Designing an antibody Fv against an Acidobacteriaceae 8-oxo-dGTP diphosphatase

This site asks a binder to meet both signs of charge at once. Arginines lie among aspartates and glutamates on its helices, strands and loops, with proline, glycine and alanine offering small uncharged surfaces between them.

The target is 8-oxo-dGTP diphosphatase from Acidobacteriaceae: MAKTHAPGPALRFVAAALIVRDKEVLIGQRRADQAMASLWEFPGGKIEPGESAQEALARELTEELGIQAEVGPAVTRIRHHYRHGGAVDLQFFAVRAFAGEINNQIYQQVRWVRLEDLPGYDFLAADRGLIRDLAAGKYL

The starting Fv is: VH: QVQLVQSGAEVKKPGASVKVSCETSGYTDTDRLVSWVRQAPGHGLEWMGWILFDEDYTNYAQKLQGRVTMTTDTSTSTAYMELRSLRSDDTAVYYCARKIPGAPPLAYWGQGTLVTVSS VL: DIQMTQSPSSVSASVGDRVTITCRASQGINNDVAWFQHKPGKAPKLLIYAASNLQSGVPSRFSGSGSGTDFTLTISSLQPEDFATYYCQQYRRSPGTFGQGTRLEIK

Co-folded model of the target and the binder:
């Protein structure tokens, strides 16, 4: 007996932050021992049942980076379908202010990067179009 | 196993154009950046710009704006750098290069293409 | 643009010597420095990235250090194949500028 169906796209809802300082954004490098190892992403995480996207993002930024973020307006929303099944619905929010100091709890490293320099980093496939748009001066 | 193979040496007159090719292997959806660097005789390495494969997005050195065009042909996995309105100080060895996975430093380089501009 | 200033412009040394080359950035670049070896007729070869990380396949006699604005490449025991020109490059911000180079001559 085998599980013979590929699930239809398992859609995950994710909130992520464009944390902005002096025309730079904060990016994080995924750990070498996790899926999509060593690729770069924007901080954030899964929206849990009962949370708004903003609530989820604020929680995730506290857990991952130790900051209390002022979650700004939605910047854009991306739906990405992975080649091997599954999908993600990504909502990106501007974060222009936060209390506390960045204290990285989950990434190999974090970096402040000018928008125009983002294409030099290997981002998750879902972020590809956003990186191009940010480097071109859109959204921020 | 990243390989970059460049077109052969060229001799040009001032005012002409040159287009250097760089055939590469191993690019992916997340590793698509090709950089161009040159070295004039008696000078150091000079960054010229970069291009993303499968997109028309480029970033050029300010001093070369208006004279340089970088393109790609995904069907042949080839990046191109064209420099127009050549001057004698454009005589140089031109390199294409690819970064290490996960970070910007240029780890993989083509063999270089000598372009000589002489009157 | 961020300028990278290397020192010395050239150095002459014997096999077995310890050689130190420095690079100074015109503004803070964290550890976003790479070091390259370049021999005539050959492509540049990446030695060090992130100021101190040794690239795969590079002999352990090469090392790097520094952060902020001041960076150093060290060859602990010079070998005959090490004569070359050495460049630092910052990759913190576009354009990714190179230092002017340090020519290492082996006696």
């Amino acid at each position: 007996m085998a599980k013979t169906h590929a699930p239809g796209p398992a859609l995950r809802f994710v909130a992520a932050a464009l944390i902005v300082r002096d025309k730079e954004v904060l990016i994080g490098q995924r750990r070498a021992d996790q899926a999509m190892a060593s690729l770069w992403e924007f901080p954030g995480g899964k929206i849990e049942p009962g949370e708004s996207a903003q609530e989820a993002l604020a929680r995730e930024l506290t857990e991952e980076l130790g900051i209390q973020a002022e979650v700004g307006p939605a910047v854009t929303r991306i739906r990405h379908h992975y080649r091997h099944g599954g999908a993600v619905d990504l909502q990106f929010f501007a974060v222009r202010a936060f209390a506390g100091e960045i204290n990285n709890q989950i990434y190999q490293q974090v970096r402040w990067v000018r928008l125009e320099d983002l294409p030099g980093y290997d981002f998750l496939a879902a972020d590809r179009g956003l990186i191009r748009d940010l480097a071109a001066g859109k959204y921020l | 196993q990243v390989q970059l193979v460049q077109s052969g040496a060229e001799v040009k007159k001032p005012g002409a154009s040159v287009k250097v090719s760089c055939e590469t292997s191993g690019y992916t959806d997340t590793d698509r950046l090709v950089s161009w660097v040159r070295q004039a005789p008696g000078h150091g390495l000079e960054w010229m710009g970069w291009i993303l494969f499968d997109e028309d997005y480029t970033n050029y050195a300010q001093k070369l704006q208006g004279r340089v065009t970088m393109t790609t042909d995904t069907s042949t996995s080839t990046a191109y750098m064209e420099l127009r309105s050549l001057r004698s100080d454009d005589t140089a060895v031109y390199y294409c290069a690819r970064k290490i996975p996960g970070a910007p430093p240029l780890a993989y380089w083509g063999q270089g293409t000598l372009v000589t501009v002489s009157s | 643009d961020i300028q990278m200033t290397q020192s010395p412009s050239s150095v002459s040394a014997s096999v077995g010597d310890r050689v130190t080359i420095t690079c100074r950035a015109s503004q803070g670049i964290n550890n976003d420095v790479a070091w390259f070896q370049h021999k005539p007729g050959k492509a540049p070869k990446l030695l060090i990235y992130a100021a101190s990380n040794l690239q795969s396949g590079v002999p352990s006699r090469f090392s790097g250090s520094g952060s902020g604005t001041d960076f150093t490449l060290t060859i602990s025991s010079l070998q005959p194949e090490d004569f070359a020109t050495y460049y630092c490059q910052q990759y913190r911000r576009s354009p990714g500028t190179f230092g002017q180079g340090t020519r290492l001559e082996i006696k």

All structures are models, and every verdict on binding is a prediction drawn from them, with nothing measured. Numbering runs sequentially along each chain. Binder residues are marked heavy-chain or light-chain, and all others belong to the target. Each variant is compared with the parent, the best design up to that point.

The first edit is heavy-chain arginine 32 to glutamate. The arginine, in CDR-H1, rests against Arg128 despite their shared positive charge. The variant is predicted to bind worse, and the parent stays. No reliable pose emerges, but the arginine's packing may be worth more than an opposite charge here.

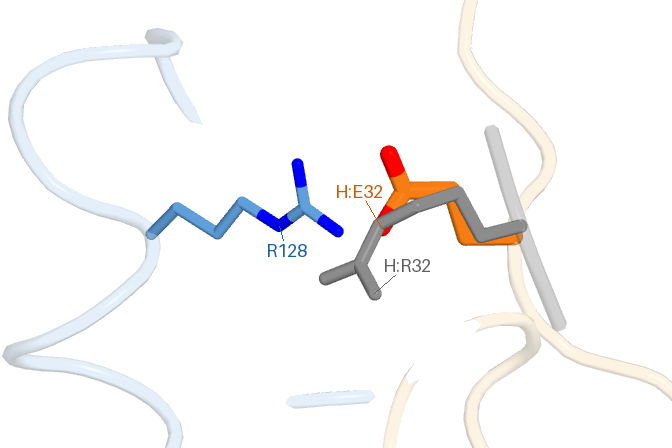
Heavy-chain arginine 32 to glutamate near Arg128, overlaid on the parent's pose, with the old side chain gray, the new one orange and the target blue. Each close-up shows one of several predicted models, with close polar atoms joined by dashes; the description keeps to bonds found in a majority of the models.

In CDR-L1, light-chain aspartate 32 to tyrosine replaces a residue that forms a salt bridge with Arg111. Predicted affinity falls sharply, and the edit is dropped. The model cannot place this variant with confidence. Losing the charge pair is a likely cause, though the ring's bulk could contribute.

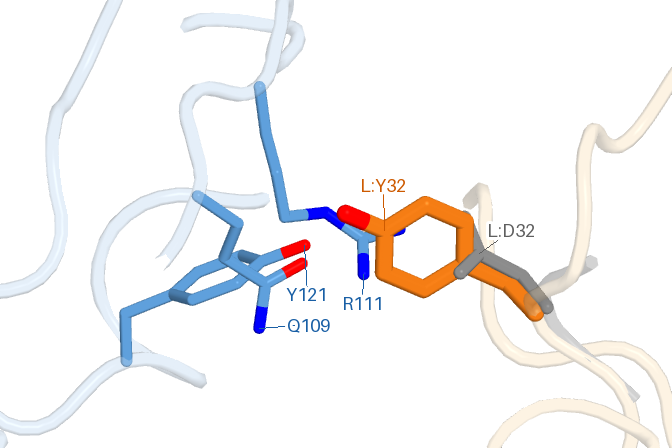
Light-chain aspartate 32 to tyrosine, overlaid on the parent's pose, with Gln109, Arg111 and Tyr121.

Next is light-chain serine 94 to tyrosine, in CDR-L3, where the serine hydrogen-bonds to Asp117 through both backbone and side chain. This variant outperforms in silico and becomes the parent. The tyrosine lies against Asp117 and Gly120, and its backbone bonds to Arg114. Heavy-chain Leu33 and Trp50 gain contact with Gly120, and heavy-chain Tyr57 with Arg132. Meanwhile, heavy-chain Leu52 leaves Pro119, and heavy-chain Asp54 and Glu55 lose their salt bridges to Arg128. The broader packing apparently outweighs these losses.

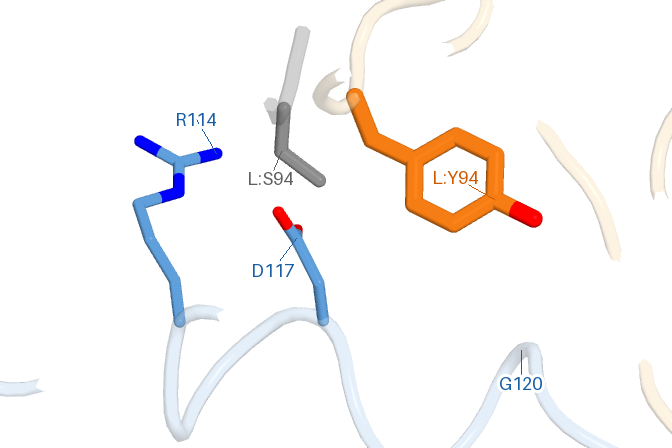
Light-chain serine 94 to tyrosine, with Arg114, Asp117 and Gly120.

Heavy-chain threonine 30 to glutamate alters a CDR-H1 residue that sits against Leu39. The edit is predicted to be strongly deleterious and is set aside. The resulting pose is uncertain, but a carboxylate would plausibly be a poor neighbor for a hydrophobic leucine.

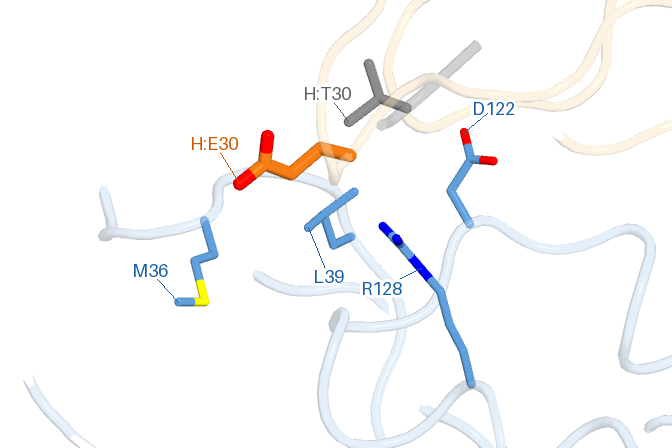
Heavy-chain threonine 30 to glutamate, with Met36, Leu39, Asp122 and Arg128.

Light-chain arginine 92 to leucine changes a CDR-L3 residue that pairs with Glu24 and hydrogen-bonds to the backbone of Trp112. The variant is predicted to bind much worse, so the parent stands. There is no dependable pose to inspect. One reading is that a branched, purely hydrophobic side chain does not suit these polar surroundings.

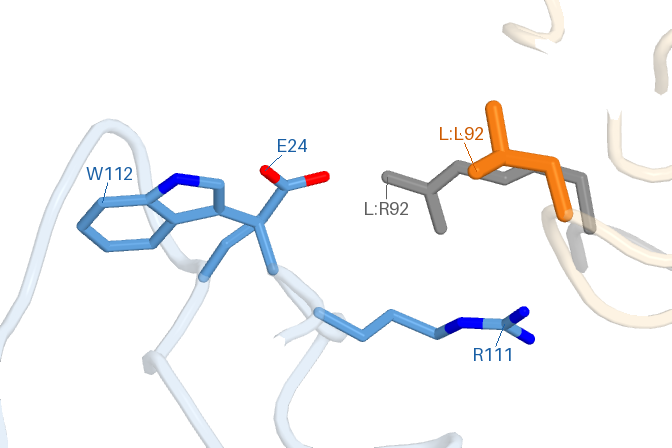
Light-chain arginine 92 to leucine, with Glu24, Arg111 and Trp112.

In CDR-H2, heavy-chain tryptophan 50 to methionine replaces a ring that covers Pro119 and Gly120. Predicted affinity rises substantially, making this the new parent. The methionine only grazes Pro119, but heavy-chain Leu52 returns to that proline, heavy-chain Tyr57 reaches Ala135, and heavy-chain Arg32 bonds to the backbone of Arg128. Heavy-chain Leu33 loosens from Gly120, and heavy-chain Gly102 loses a backbone bond to Gln29. The slimmer, flexible side chain probably helps by letting its neighbors settle onto the target.

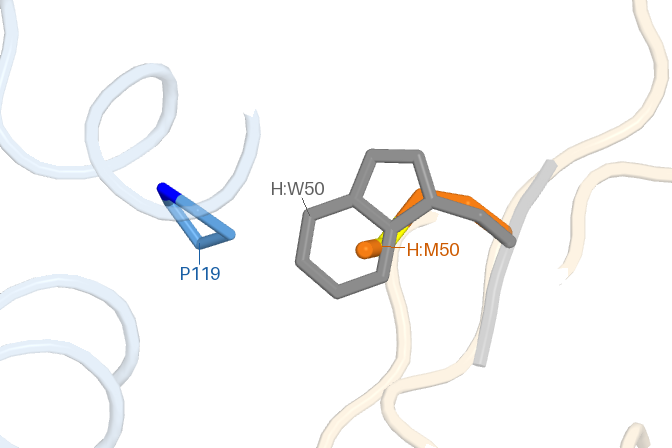
Heavy-chain tryptophan 50 to methionine beside Pro119, with the earlier binder overlaid on the variant's pose.

Light-chain asparagine 30 to isoleucine concerns a CDR-L1 residue in marginal contact with Arg111. The edit is predicted to be helpful and is carried forward. Isoleucine packs against Arg111, while heavy-chain Arg32 gives up its bond to the Arg128 backbone. Arginine has a hydrocarbon stalk and a flat head, so a nonpolar neighbor can plausibly complement the salt bridge already there.

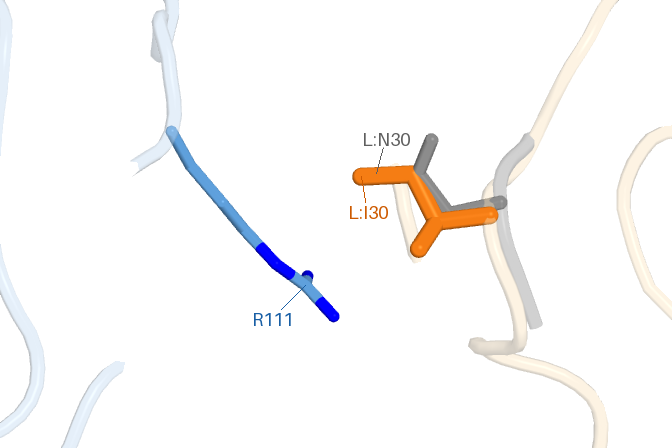
Light-chain asparagine 30 to isoleucine, with Arg111.

Heavy-chain leucine 33 to phenylalanine enlarges a CDR-H1 residue that now just brushes Pro119 and Gly120. The variant underperforms badly in silico and is discarded. The ring does contact Gly120, but heavy-chain Tyr57 loses Ala136. These small changes hardly explain so large a drop, although extra bulk may hinder the fit around the proline.

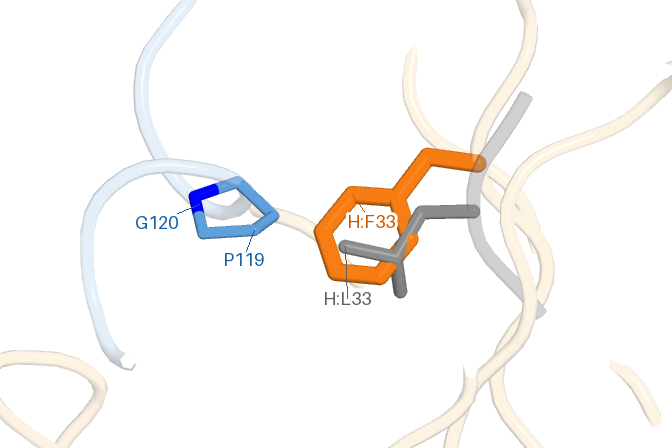
Heavy-chain leucine 33 to phenylalanine, with Pro119 and Gly120.

In CDR-H3, heavy-chain lysine 99 to asparagine changes the salt-bridge partner of Asp122. The edit is predicted to be very harmful and is not kept. No convincing pose is found. Asparagine is shorter and neutral, so it presumably offers neither the reach nor the charge that suits this aspartate.

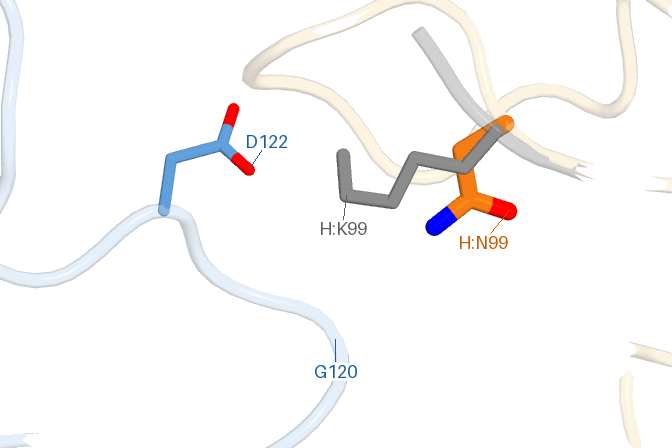
Heavy-chain lysine 99 to asparagine, overlaid on the parent's pose, with Gly120 and Asp122.

Light-chain tyrosine 94 to isoleucine revisits a residue that now packs against Asp117 and bonds through its backbone to Arg114 and Asp117. Predicted affinity falls, and tyrosine stays. Isoleucine keeps the Asp117 contacts but loses the Arg114 bond. Heavy-chain Met50 takes over from heavy-chain Leu52 at Pro119, heavy-chain Tyr57 leaves Ala136, and heavy-chain Asp29 gains a salt bridge to Arg83. With serine also inferior, the ring's shape seems to matter beyond simple hydrophobicity.

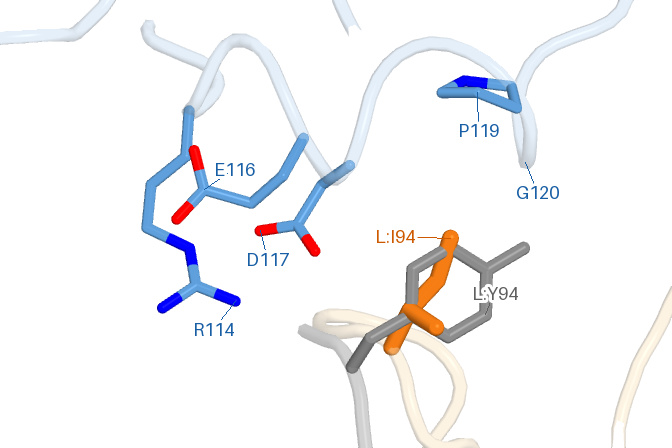
Light-chain tyrosine 94 to isoleucine, with Arg114, Asp117, Pro119 and Gly120.

The next edit is light-chain arginine 92 to lysine. In the current parent, this arginine bonds to Tyr121 and the Trp112 backbone, close to the like charge of Arg111. The edit is predicted to be neutral, and the parent is retained. Lysine makes only faint contact with Asp117, which suggests that the arginine's hydrogen bonds are dispensable in this setting.

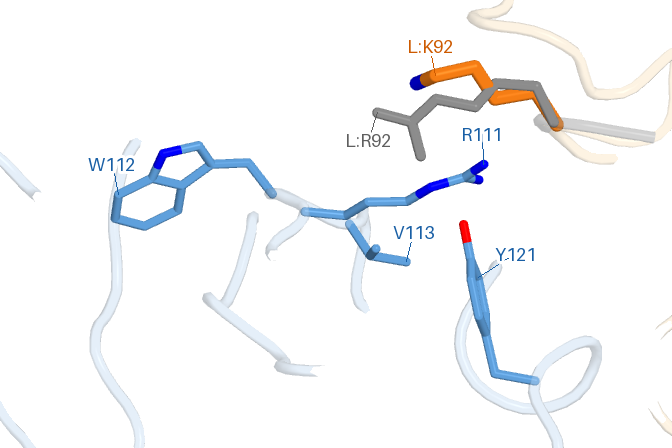
Light-chain arginine 92 to lysine, with Arg111, Trp112 and Tyr121.

Light-chain asparagine 31 to aspartate puts a charge on a CDR-L1 residue that hydrogen-bonds to Arg111. Predicted affinity holds steady, so asparagine remains. The hydrogen bond becomes a salt bridge, which may add little because light-chain Asp32 already pairs with that arginine.

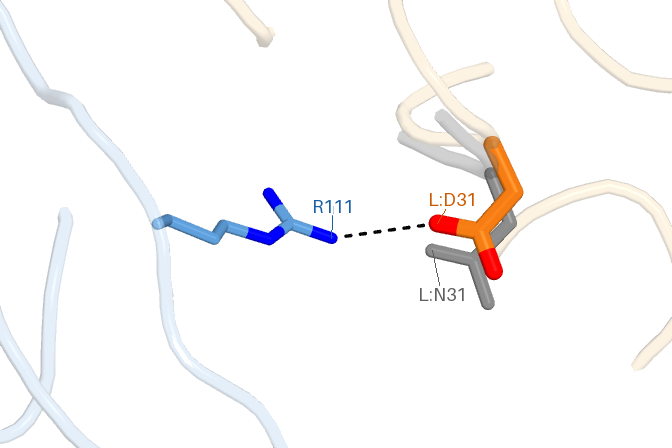
Light-chain asparagine 31 to aspartate, with Arg111.

Light-chain arginine 92 to glutamate reverses the charge of the residue that lies near Arg111 and bonds to Trp112 and Tyr121. The edit is predicted to be harmless but brings no gain, and is not adopted. Glutamate merely skims Arg111 and Asp117. Since either charge is tolerated, polarity may matter more than sign, though leucine was tested in an earlier parent with different contacts.

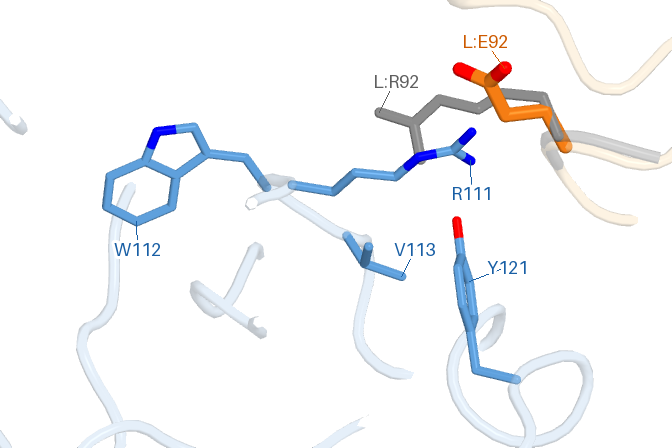
Light-chain arginine 92 to glutamate, with Arg111, Trp112 and Tyr121.

One position along, light-chain arginine 93 to leucine replaces a residue that forms a salt bridge with Glu24 and lies against Asp117 and the like-charged Arg114. The variant is predicted to bind far worse and is rejected. Its pose is unresolved, but leucine probably lacks both the charge for Glu24 and the length to span these neighbors.

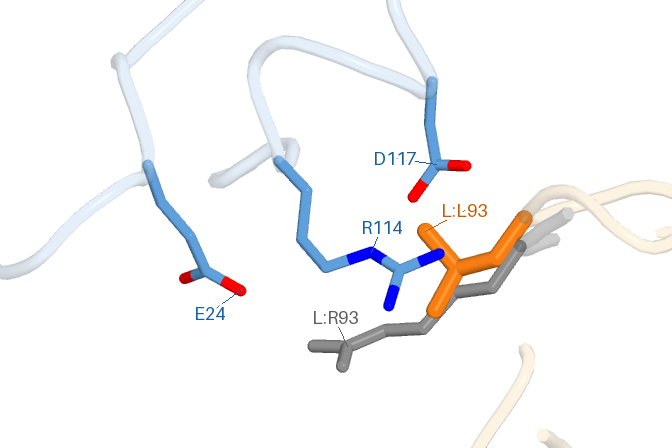
Light-chain arginine 93 to leucine, overlaid on the parent's pose, with Glu24, Arg114 and Asp117.

Heavy-chain proline 101 to leucine alters a CDR-H3 residue in slight contact with Asp122. The variant performs about as well as the parent in silico, and proline is kept. Leucine packs against Leu39 and Asp122. Any benefit may be offset by the loss of proline's rigidity.

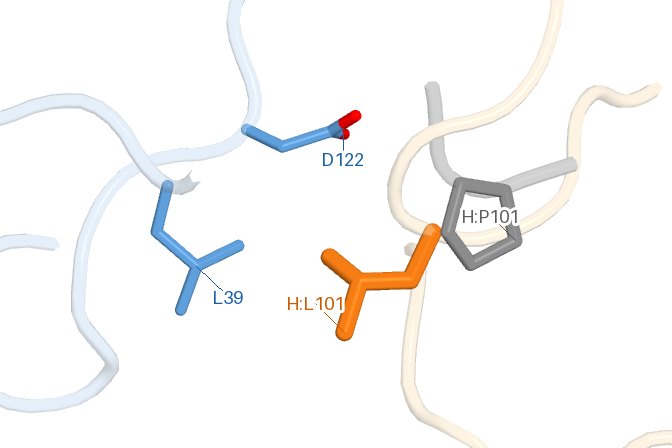
Heavy-chain proline 101 to leucine, with Leu39 and Asp122.

Heavy-chain tyrosine 57 to valine shrinks a CDR-H2 residue that spans Pro119, Arg132, Ala135 and Ala136. Predicted affinity is essentially unchanged, as is the parent. Valine still touches Pro119 and Arg132, suggesting that the alanine contacts contribute little.

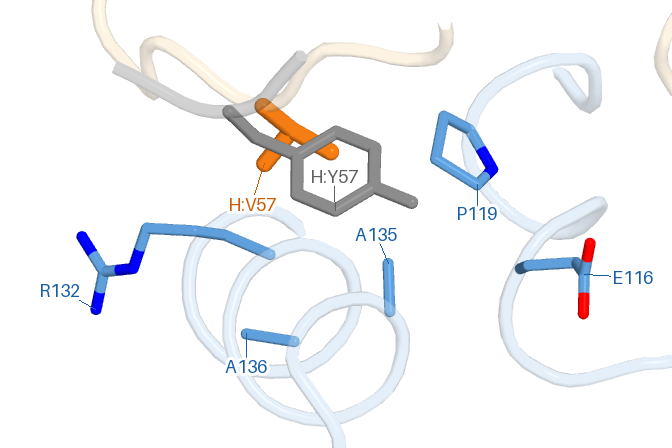
Heavy-chain tyrosine 57 to valine, with Pro119, Arg132, Ala135 and Ala136.

The best design combines light-chain serine 94 to tyrosine, heavy-chain tryptophan 50 to methionine and light-chain asparagine 30 to isoleucine. Its interface is modelled with confidence, and it is predicted to bind far better than the starting Fv.

Its sequence is: VH: QVQLVQSGAEVKKPGASVKVSCETSGYTDTDRLVSWVRQAPGHGLEWMGMILFDEDYTNYAQKLQGRVTMTTDTSTSTAYMELRSLRSDDTAVYYCARKIPGAPPLAYWGQGTLVTVSS VL: DIQMTQSPSSVSASVGDRVTITCRASQGIINDVAWFQHKPGKAPKLLIYAASNLQSGVPSRFSGSGSGTDFTLTISSLQPEDFATYYCQQYRRYPGTFGQGTRLEIK

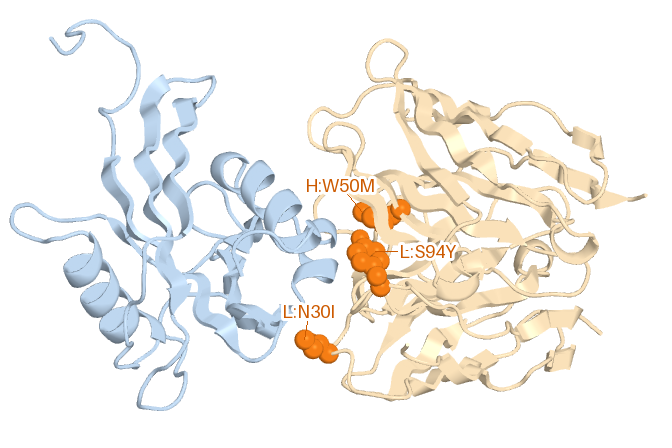
The final complex, with the target pale blue, the binder pale orange and the side chains that differ from the start as orange spheres.

The predictions favor a binder anchored by charge pairs: light-chain Asp32 with Arg111, light-chain Arg93 with Glu24, and heavy-chain Lys99 with Asp122. Around these, they favor nonpolar packing on Arg111 from light-chain position 30 and a tyrosine against Asp117 at light-chain position 94. Near Pro119 and Gly120 they prefer moderate size, with methionine at heavy-chain position 50 and leucine at heavy-chain position 33. Light-chain position 92 accepts a long polar side chain of either charge, and light-chain position 31 and heavy-chain positions 57 and 101 allow some latitude. The changes to avoid, by these predictions, are removing an anchoring charge, placing leucine at light-chain position 92, crowding Pro119 and Gly120 with large rings from heavy-chain positions 33 or 50, and putting glutamate at heavy-chain positions 30 or 32, even where a nearby target arginine seems to invite it.